# A nanobody against an antibiotic biosynthesis monooxygenase

The starting design is a 124-residue nanobody that sits against an antibiotic biosynthesis monooxygenase from Alphaproteobacteria, mainly through its binding loops CDR2 and CDR3.

Target sequence: MFGLISKLAAKEGQRDVLITLIMQGADVMPGCISYVVAMDADNANEIWITEVWDSAESHAASLQLPSVAASIQQAMPLIDMTAESLQKKTTPVGGRGVG

Starting binder sequence: QVQLVESGGSLVQPGGSLRLSCAASGRTSEIALIGWFRQAPGKEREFVAAIDWTGTAVNYADSAKGRFTLSRDNTKNTVYLQMNSLKPDDTAVYYCAAVRGFWAAISLNNWDYWGQGTQVTVSS

The two are predicted to dock like this:
């Protein structure tokens, strides 16, 4: 299994729209086991995304899907690229909701 | 495997305009985003603007919004940064940069390809 934990920020006032776009792009992704989008509890602009995939190859292939590409194009202007971000690769070993 | 060459940096007066170009060559089909960063003397490199390589979506930093326009020429593998209403605070080396994965671009330190930079000086 291949995992990602990401933090990104929306531009002010855009978090709800950005989440909607991210979830639209994640609707059908072959090899995706789990895709959780969460609002940061304290920062009104920040979003956390926790992903679990059957392989890194399945994740890389998802970026070529037309639906994912379209969501990225709409989401890109709404991201605060000046804010601190995080992307952490993980090796999921199991857990409730995985598998 | 991607080369980026900036041009158009110059000395201009406050209130002036300047157009920067970044020509991409090599395996350009792998690019997801391309854009501009800048570094003023004694400051950290900062994001200016980026464009989706295959589309028209643009992200601007607040310092650029309303004054700078990023565009792409589909036939020349070139992006342009049109800078208007220039201020002394815009003085910096401007770098073109490109990245292969959209989510990798979220971290400003993870961009794959960088140009050598072009100097913009706004002097009163």
């Amino acid at each position: 299994m291949f995992g990602l934990i990401s933090k990104l920020a929306a531009k002010e006032g855009q978090r709800d729209v950005l989440i909607t776009l991210i979830m639209q792009g994640a609707d059908v992704m072959p090899g995706c086991i789990s895709y959780v989008v969460a609002m940061d509890a304290d920062n009104a602009n920040e979003i956390w995304i926790t992903e679990v995939w059957d392989s890194a190859e399945s994740h890389a292939a998802s970026l070529q899907l037309p639906s994912v590409a379209a969501s990225i194009q709409q989401a890109m202007p709404l991201i605060d690229m000046t804010a601190e971000s995080l992307q952490k690769k993980t090796t999921p070993v199991g857990g409730r909701g995985v598998g | 495997q991607v080369q980026l060459v900036e041009s158009g940096g110059s000395l201009v007066q406050p209130g002036g305009s300047l157009r920067l170009s970044c020509a991409a060559s090599g395996r350009t089909s792998e690019i997801a985003l391309i854009g501009w960063f800048r570094q003023a003397p004694g400051k950290e490199r900062e994001f200016v603007a980026a464009i989706d390589w295959t589309g028209t979506a643009v992200n601007y930093a607040d310092s650029a919004k309303g004054r700078f326009t990023l565009s792409r020429d589909n036939t020349k593998n070139t992006v342009y940064l049109q800078m208007n209403s220039l201020k002394p605070d815009d003085t910096a080396v401007y770098y073109c940069a490109a990245v292969r994965g959209f989510w990798a671009a979220i971290s400003l330190n993870n961009w794959d390809y960088w140009g050598q930079g072009t100097q913009v000086t706004v002097s009163s």

All structures and outcomes here are computed, and none has been checked by experiment. Numbering runs sequentially along each chain, without an antibody scheme.

Binder Leu33, Ala57 and Phe102 rest on a helical stretch of the target, from Ile72 to Pro77. Binder Asn59 hydrogen bonds where that stretch gives way to a loop, which binder Phe47 and Ile106 also touch. Binder Trp103 lies against target Leu8, on a strand.

## The helix and the loop beside it

What happens if binder Leu33, in CDR1, changes to Asp?

Prediction: Computed binding goes down. Leu33 rests against target Met76, whereas the Asp candidate finds no reliable placement. A carboxylate is probably a poor neighbour for the greasy methionine. The starting design remains the running best.

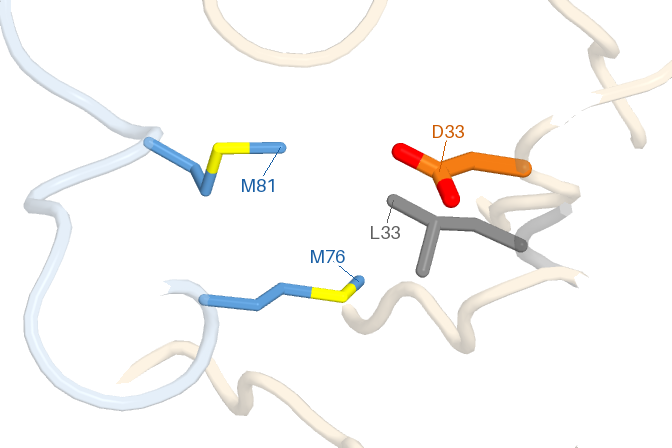
Binder Leu33 to Asp near target Met76 and Met81, with the old side chain gray, the new one orange and target residues blue. These views use one predicted model apiece and draw its polar contacts as dashes; the text counts only contacts that most of the models share.

What about binder Ile106 to Phe with Leu108 to Asp, both in CDR3?

Prediction: Computed binding is about unchanged. Position 106 keeps its backbone hydrogen bond to target Ser85, but trades packing against target Leu8 and Ser85 for Met81. Leu108 only grazes the target, and Asp108 has no lasting partner. The binder shifts, gaining contacts through CDR2 but bringing its Lys65 near the similarly charged target Lys11. Gains and losses may cancel, and neither substitution is kept.

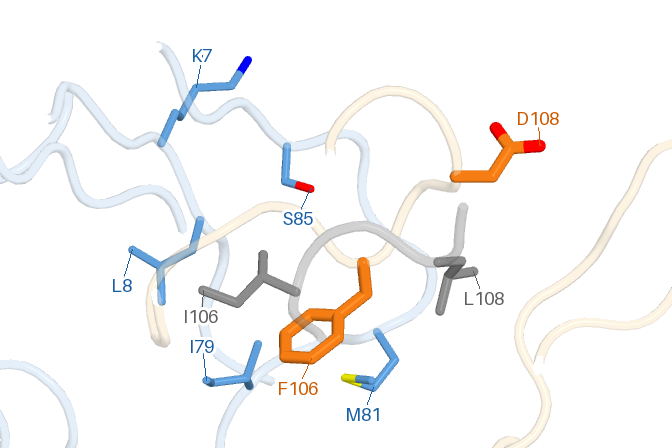
Binder Ile106 to Phe and Leu108 to Asp, with target Leu8, Met81 and Ser85.

How does binder Asn59 to Phe fare alongside Phe102 to Trp?

Prediction: This candidate is predicted to bind far worse and is dropped. Asn59, in CDR2, hydrogen bonds to target Lys11 and the backbone of target Met76 and Ile79. Phe102, in CDR3, touches target Ile72, Met76 and Ile79. Afterwards no dependable pose emerges. Phe cannot replace the amide's bonds, though the bulkier Trp may share the blame.

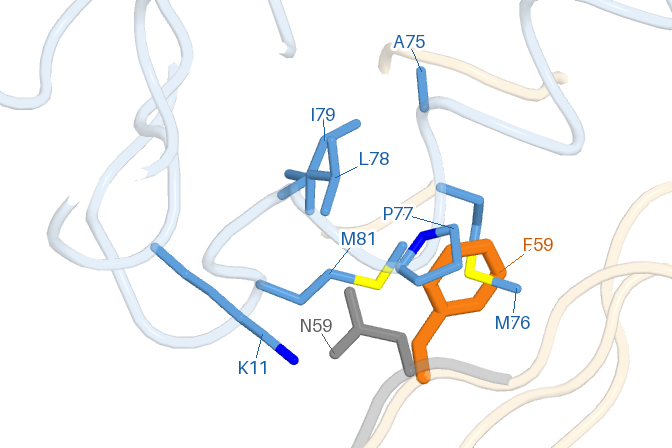
Binder Asn59 to Phe, laid onto the earlier pose, with target Lys11, Met76 and Ile79.

And binder Asn59 to Lys, together with Leu108 to Gly?

Prediction: Computed binding falls, so the starting design stays. The candidate's placement is uncertain. Lys may disrupt the Asn59 hydrogen bonds and repel target Lys11. Gly removes only a faint touch on target Met81, but could also loosen CDR3.

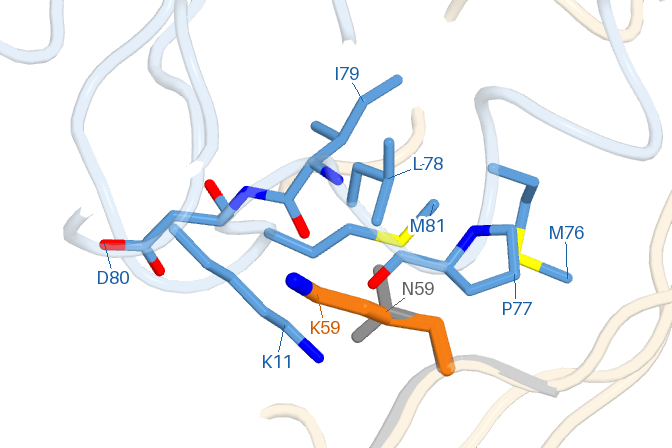
Binder Asn59 to Lys, laid onto the earlier pose, with target Lys11, Met76 and Ile79.

What follows from lengthening binder Asp52 to Glu in CDR2?

Prediction: Computed binding holds about level. Asp52 hardly reaches target Gln73 and Met76, while Glu settles against Gln73. Extra reach with the same charge seems to add little, and Asp is retained.

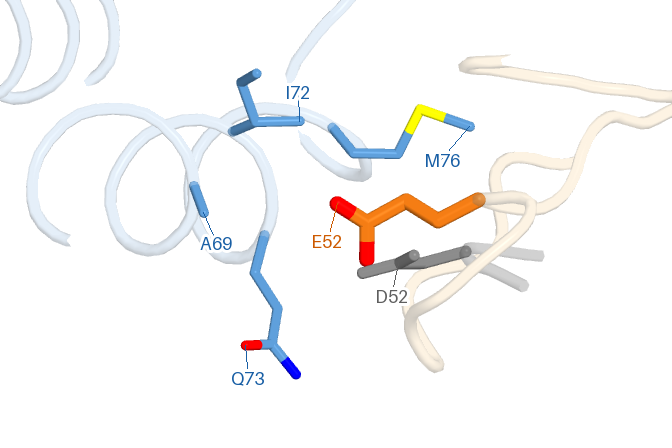
Binder Asp52 to Glu, with target Ile72, Gln73 and Met76.

What do binder Ser107 to Gly and Leu108 to Arg do in CDR3?

Prediction: The candidate is predicted to bind far better and becomes the running best. Both old residues merely brush the target loop. Now the Gly107 backbone hydrogen bonds to target Ser85. Arg108 pairs its backbone with that of target Met81 and Ala83, lies along Thr82 to Glu84, and forms a salt bridge with Glu84. Binder Ala105 also gains a backbone bond to target Ser85.

Glycine's flexibility may let the backbones align while arginine supplies a complementary charge, but their shares cannot be separated.

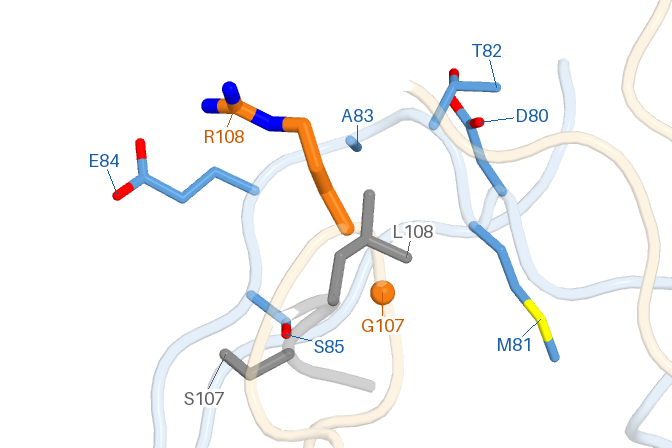
Binder Ser107 to Gly and Leu108 to Arg, with the target loop from Asp80 to Ser85.

On that background, what does binder Asp52 to Leu bring?

Prediction: Computed binding goes up, and Leu52 joins the running best. Where Asp makes only glancing contact, Leu nestles against target Ile72, Gln73 and Met76. Given the earlier neutral result with Glu, this helical face appears to prefer a nonpolar partner to an acid of either length.

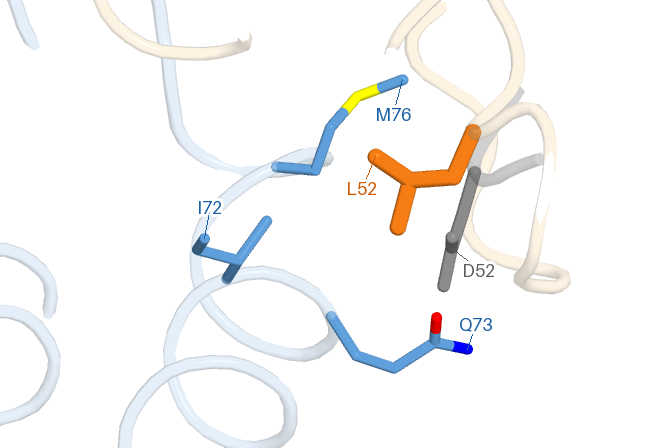
Binder Asp52 to Leu, with target Ile72, Gln73 and Met76.

What is the effect of binder Ile106 to Leu?

Prediction: The candidate is predicted to bind about as well, and Ile stays. Both isomers lean on target Ile79, suggesting that the exact branching matters little here.

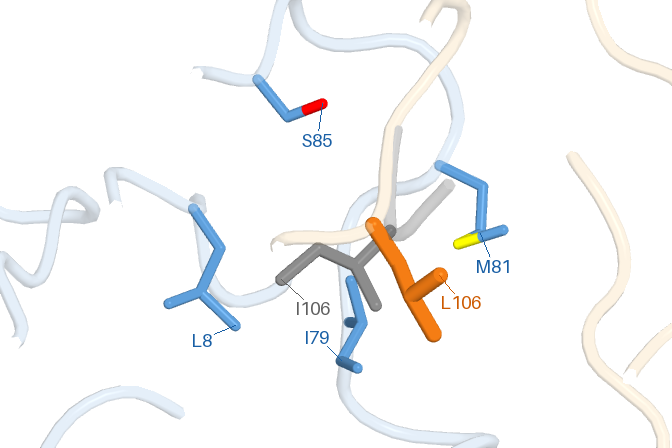
Binder Ile106 to Leu, with target Leu8, Ile79 and Met81.

How about binder Gly107 to Asn with Arg108 to Tyr?

Prediction: Computed binding drops, and the pair is set aside. Position 107 has only light contact in either design. Tyr108, however, keeps no stable hold on the target loop, so the backbone pairing and the salt bridge to target Glu84 disappear. Binder Asn109 also loses its bonds to target Ser85. This loosened grip plausibly explains the decline.

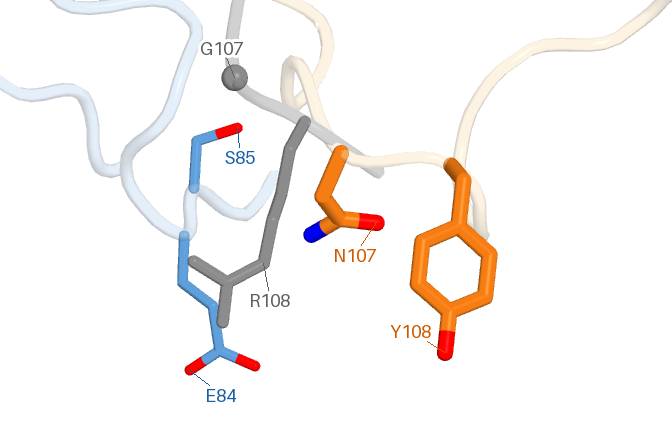
Binder Gly107 to Asn and Arg108 to Tyr near target Glu84 and Ser85, with the old binder laid onto the new pose.

## The helical face and the neighbouring strands

What results from combining binder Ala50 to Glu, Ala57 to Leu, Asn59 to Gly and Phe102 to Trp?

Prediction: Computed binding goes down sharply, and none is kept. Beforehand, Ala50 in CDR2 skims target Met76, Ala57 and Phe102 sit against the target helix, and Asn59 makes its hydrogen bonds. The candidate has no convincing pose. Lost bonds, crowding or a buried charge could each contribute.

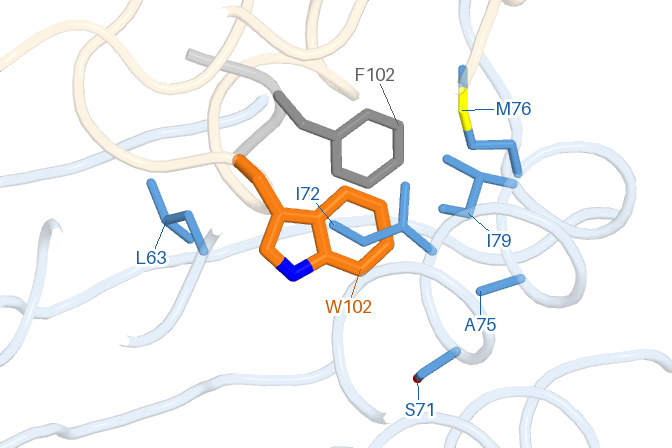
Binder Phe102 to Trp, with target Leu63, Ile72, Met76 and Ile79.

What results from binder Val58 to Thr, Trp103 to Ser, Ala104 to Phe and Trp111 to Tyr?

Prediction: This combination is predicted to bind better and becomes the running best. Ala104 scarcely meets target Gln87, but Phe104 reaches among target Leu8, Ile22, Ile49, Ile72 and Ala75, a hydrophobic pocket between strands and helices. Position 103 exchanges contact with target Ile72 for a hydrogen bond to Gln87. Position 58 remains marginal, and Tyr111 touches target Met81 less than Trp does.

Filling the pocket is the likeliest benefit, although no substitution is tested alone.

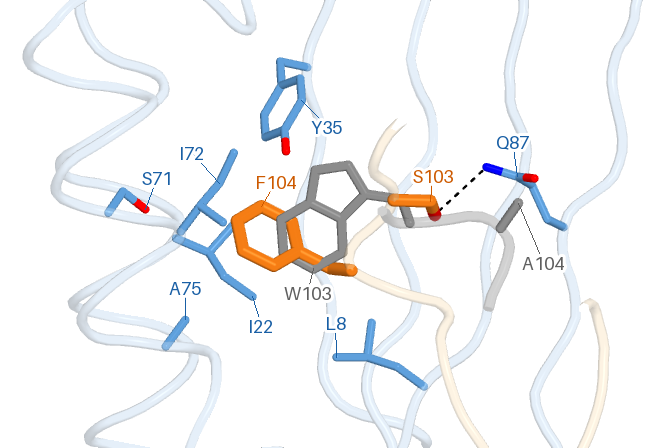
Binder Ala104 to Phe and Trp103 to Ser near target Leu8, Ile22, Ile72 and Gln87, with the old binder laid onto the new pose.

Where do binder Ser103 to Thr and Phe104 to Trp lead?

Prediction: Computed binding rises, and both enter the running best. Trp104 keeps the pocket contacts and adds a hydrogen bond to target Tyr35, which Phe, lacking a ring NH, cannot offer. Thr103 retains the bond to target Gln87 and also touches Leu4. Together these gains seem to outweigh binder Leu33 leaving target Met76 and binder Asn59 losing its bond to target Lys11.

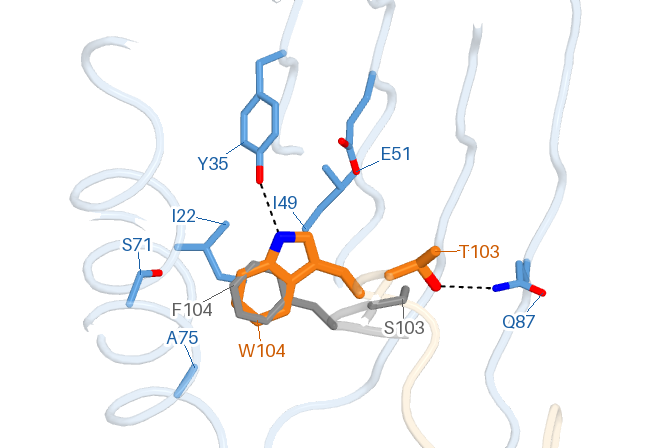
Binder Phe104 to Trp and Ser103 to Thr, with target Ile22, Tyr35, Ile49 and Gln87.

## Around target Met81 and Leu63

What if we change binder Asn59 to Ser and Asn109 to Phe?

Prediction: The result is predicted to bind far worse and is discarded. Ser59, probably too short, loses the bonds to the backbone of target Met76 and Ile79. In CDR3, Phe109 still touches target Glu84 but gives up the bonds Asn makes to Ser85. With both polar anchors removed at once, neither loss can be singled out.

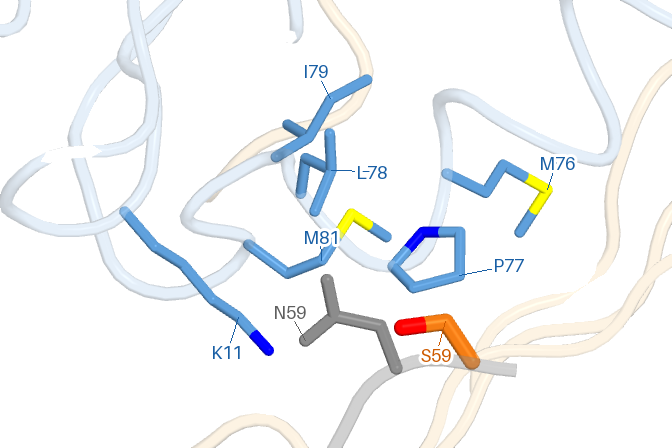
Binder Asn59 to Ser, with target Met76, Ile79 and Met81.

How does binder Ala50 to Pro compare?

Prediction: Computed binding falls steeply, so Ala stays. Position 50 moves from target Met81 to Met76. Binder Phe47 leaves target Thr82, and binder Thr56 and Ala57 leave target Gln73, while new contacts form around target Leu63. Proline restricts the backbone and lacks an amide hydrogen, so it may distort the base of CDR2.

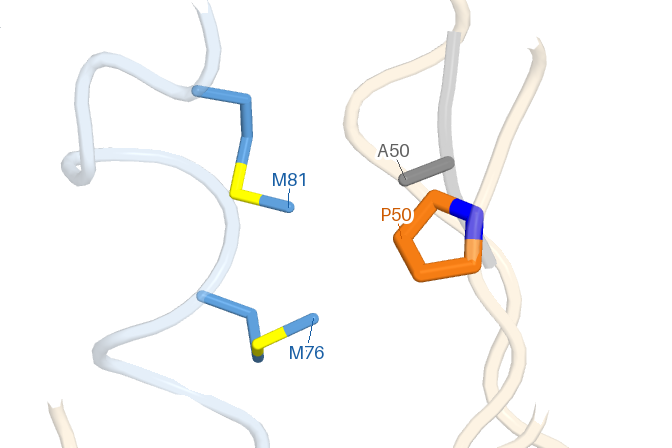
Binder Ala50 to Pro, with target Met76 and Met81.

What comes of binder Phe102 to Pro with Asn110 to Asp?

Prediction: The pair is predicted to bind worse and is not carried forward. Pro102 keeps contact with target Leu63 but loses Ile72, while either residue at 110 hydrogen bonds to target Ser85. Binder Ala50, Leu52 and Thr103 also lose packing. Thinner hydrophobic contact may be the cost, despite new bonds to target Lys11, though the added charge could matter too.

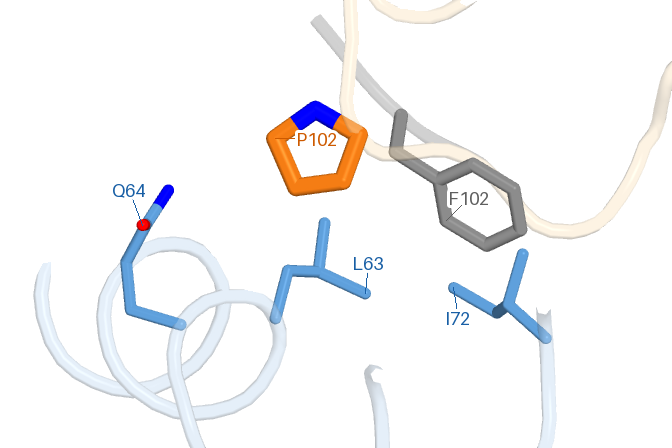
Binder Phe102 to Pro, with target Leu63, Gln64 and Ile72.

What does binder Asn59 to Asp do on its own?

Prediction: Computed binding goes down, leaving the running best unchanged. Asp still touches target Met81 and gains a salt bridge with Lys11, but loses the bonds to the backbone of target Met76 and Ile79. An amide can donate hydrogen bonds to backbone carbonyls and a carboxylate cannot, which apparently matters more here than pairing charges.

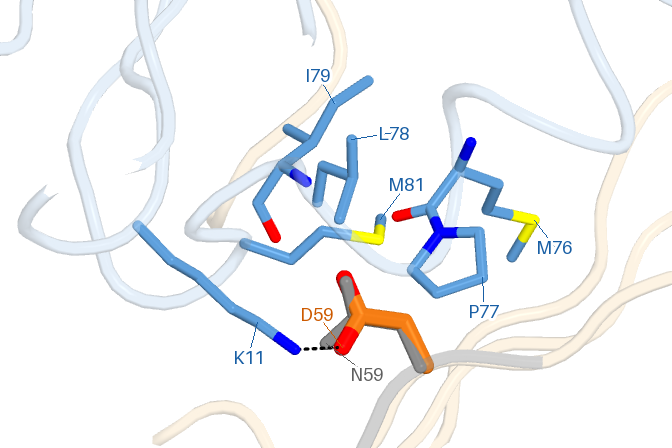
Binder Asn59 to Asp, with target Lys11, Met76, Ile79 and Met81.

## The whole interface

The overall best design carries Asp52 to Leu, Val58 to Thr, Trp103 to Thr, Ala104 to Trp, Ser107 to Gly, Leu108 to Arg and Trp111 to Tyr. It is predicted to bind far better than the start, with a confidently modelled interface.

Final binder sequence: QVQLVESGGSLVQPGGSLRLSCAASGRTSEIALIGWFRQAPGKEREFVAAILWTGTATNYADSAKGRFTLSRDNTKNTVYLQMNSLKPDDTAVYYCAAVRGFTWAIGRNNYDYWGQGTQVTVSS

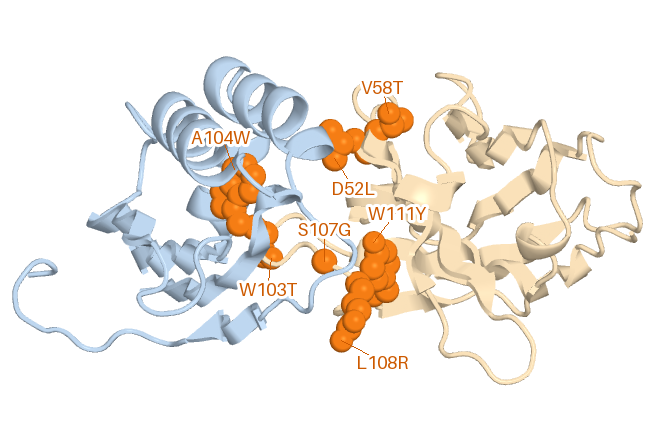
The final complex, with the target pale blue, the binder pale orange and side chains that differ from the start as orange spheres.

What, then, does this target want? The predictions favor a large aromatic at binder position 104 to fill the hydrophobic pocket, especially Trp bonding to target Tyr35, paired with a small hydroxyl-bearing residue at 103 facing target Gln87. Along the target loop, they favor binder Gly107 with Arg108, for backbone pairing and a salt bridge to target Glu84, supported by binder Asn109 at target Ser85. These preferences rest on grouped substitutions.

Against the target helices, the predictions favor nonpolar side chains, with binder Leu52 supported directly and Phe102 less certainly. Binder position 59 does best as Asn, whose amide reaches the target backbone, while 106 accepts Ile or Leu. They argue against Asp at binder position 33, Pro at 50, and trading the hydrogen bonds of Asn59 for a salt bridge.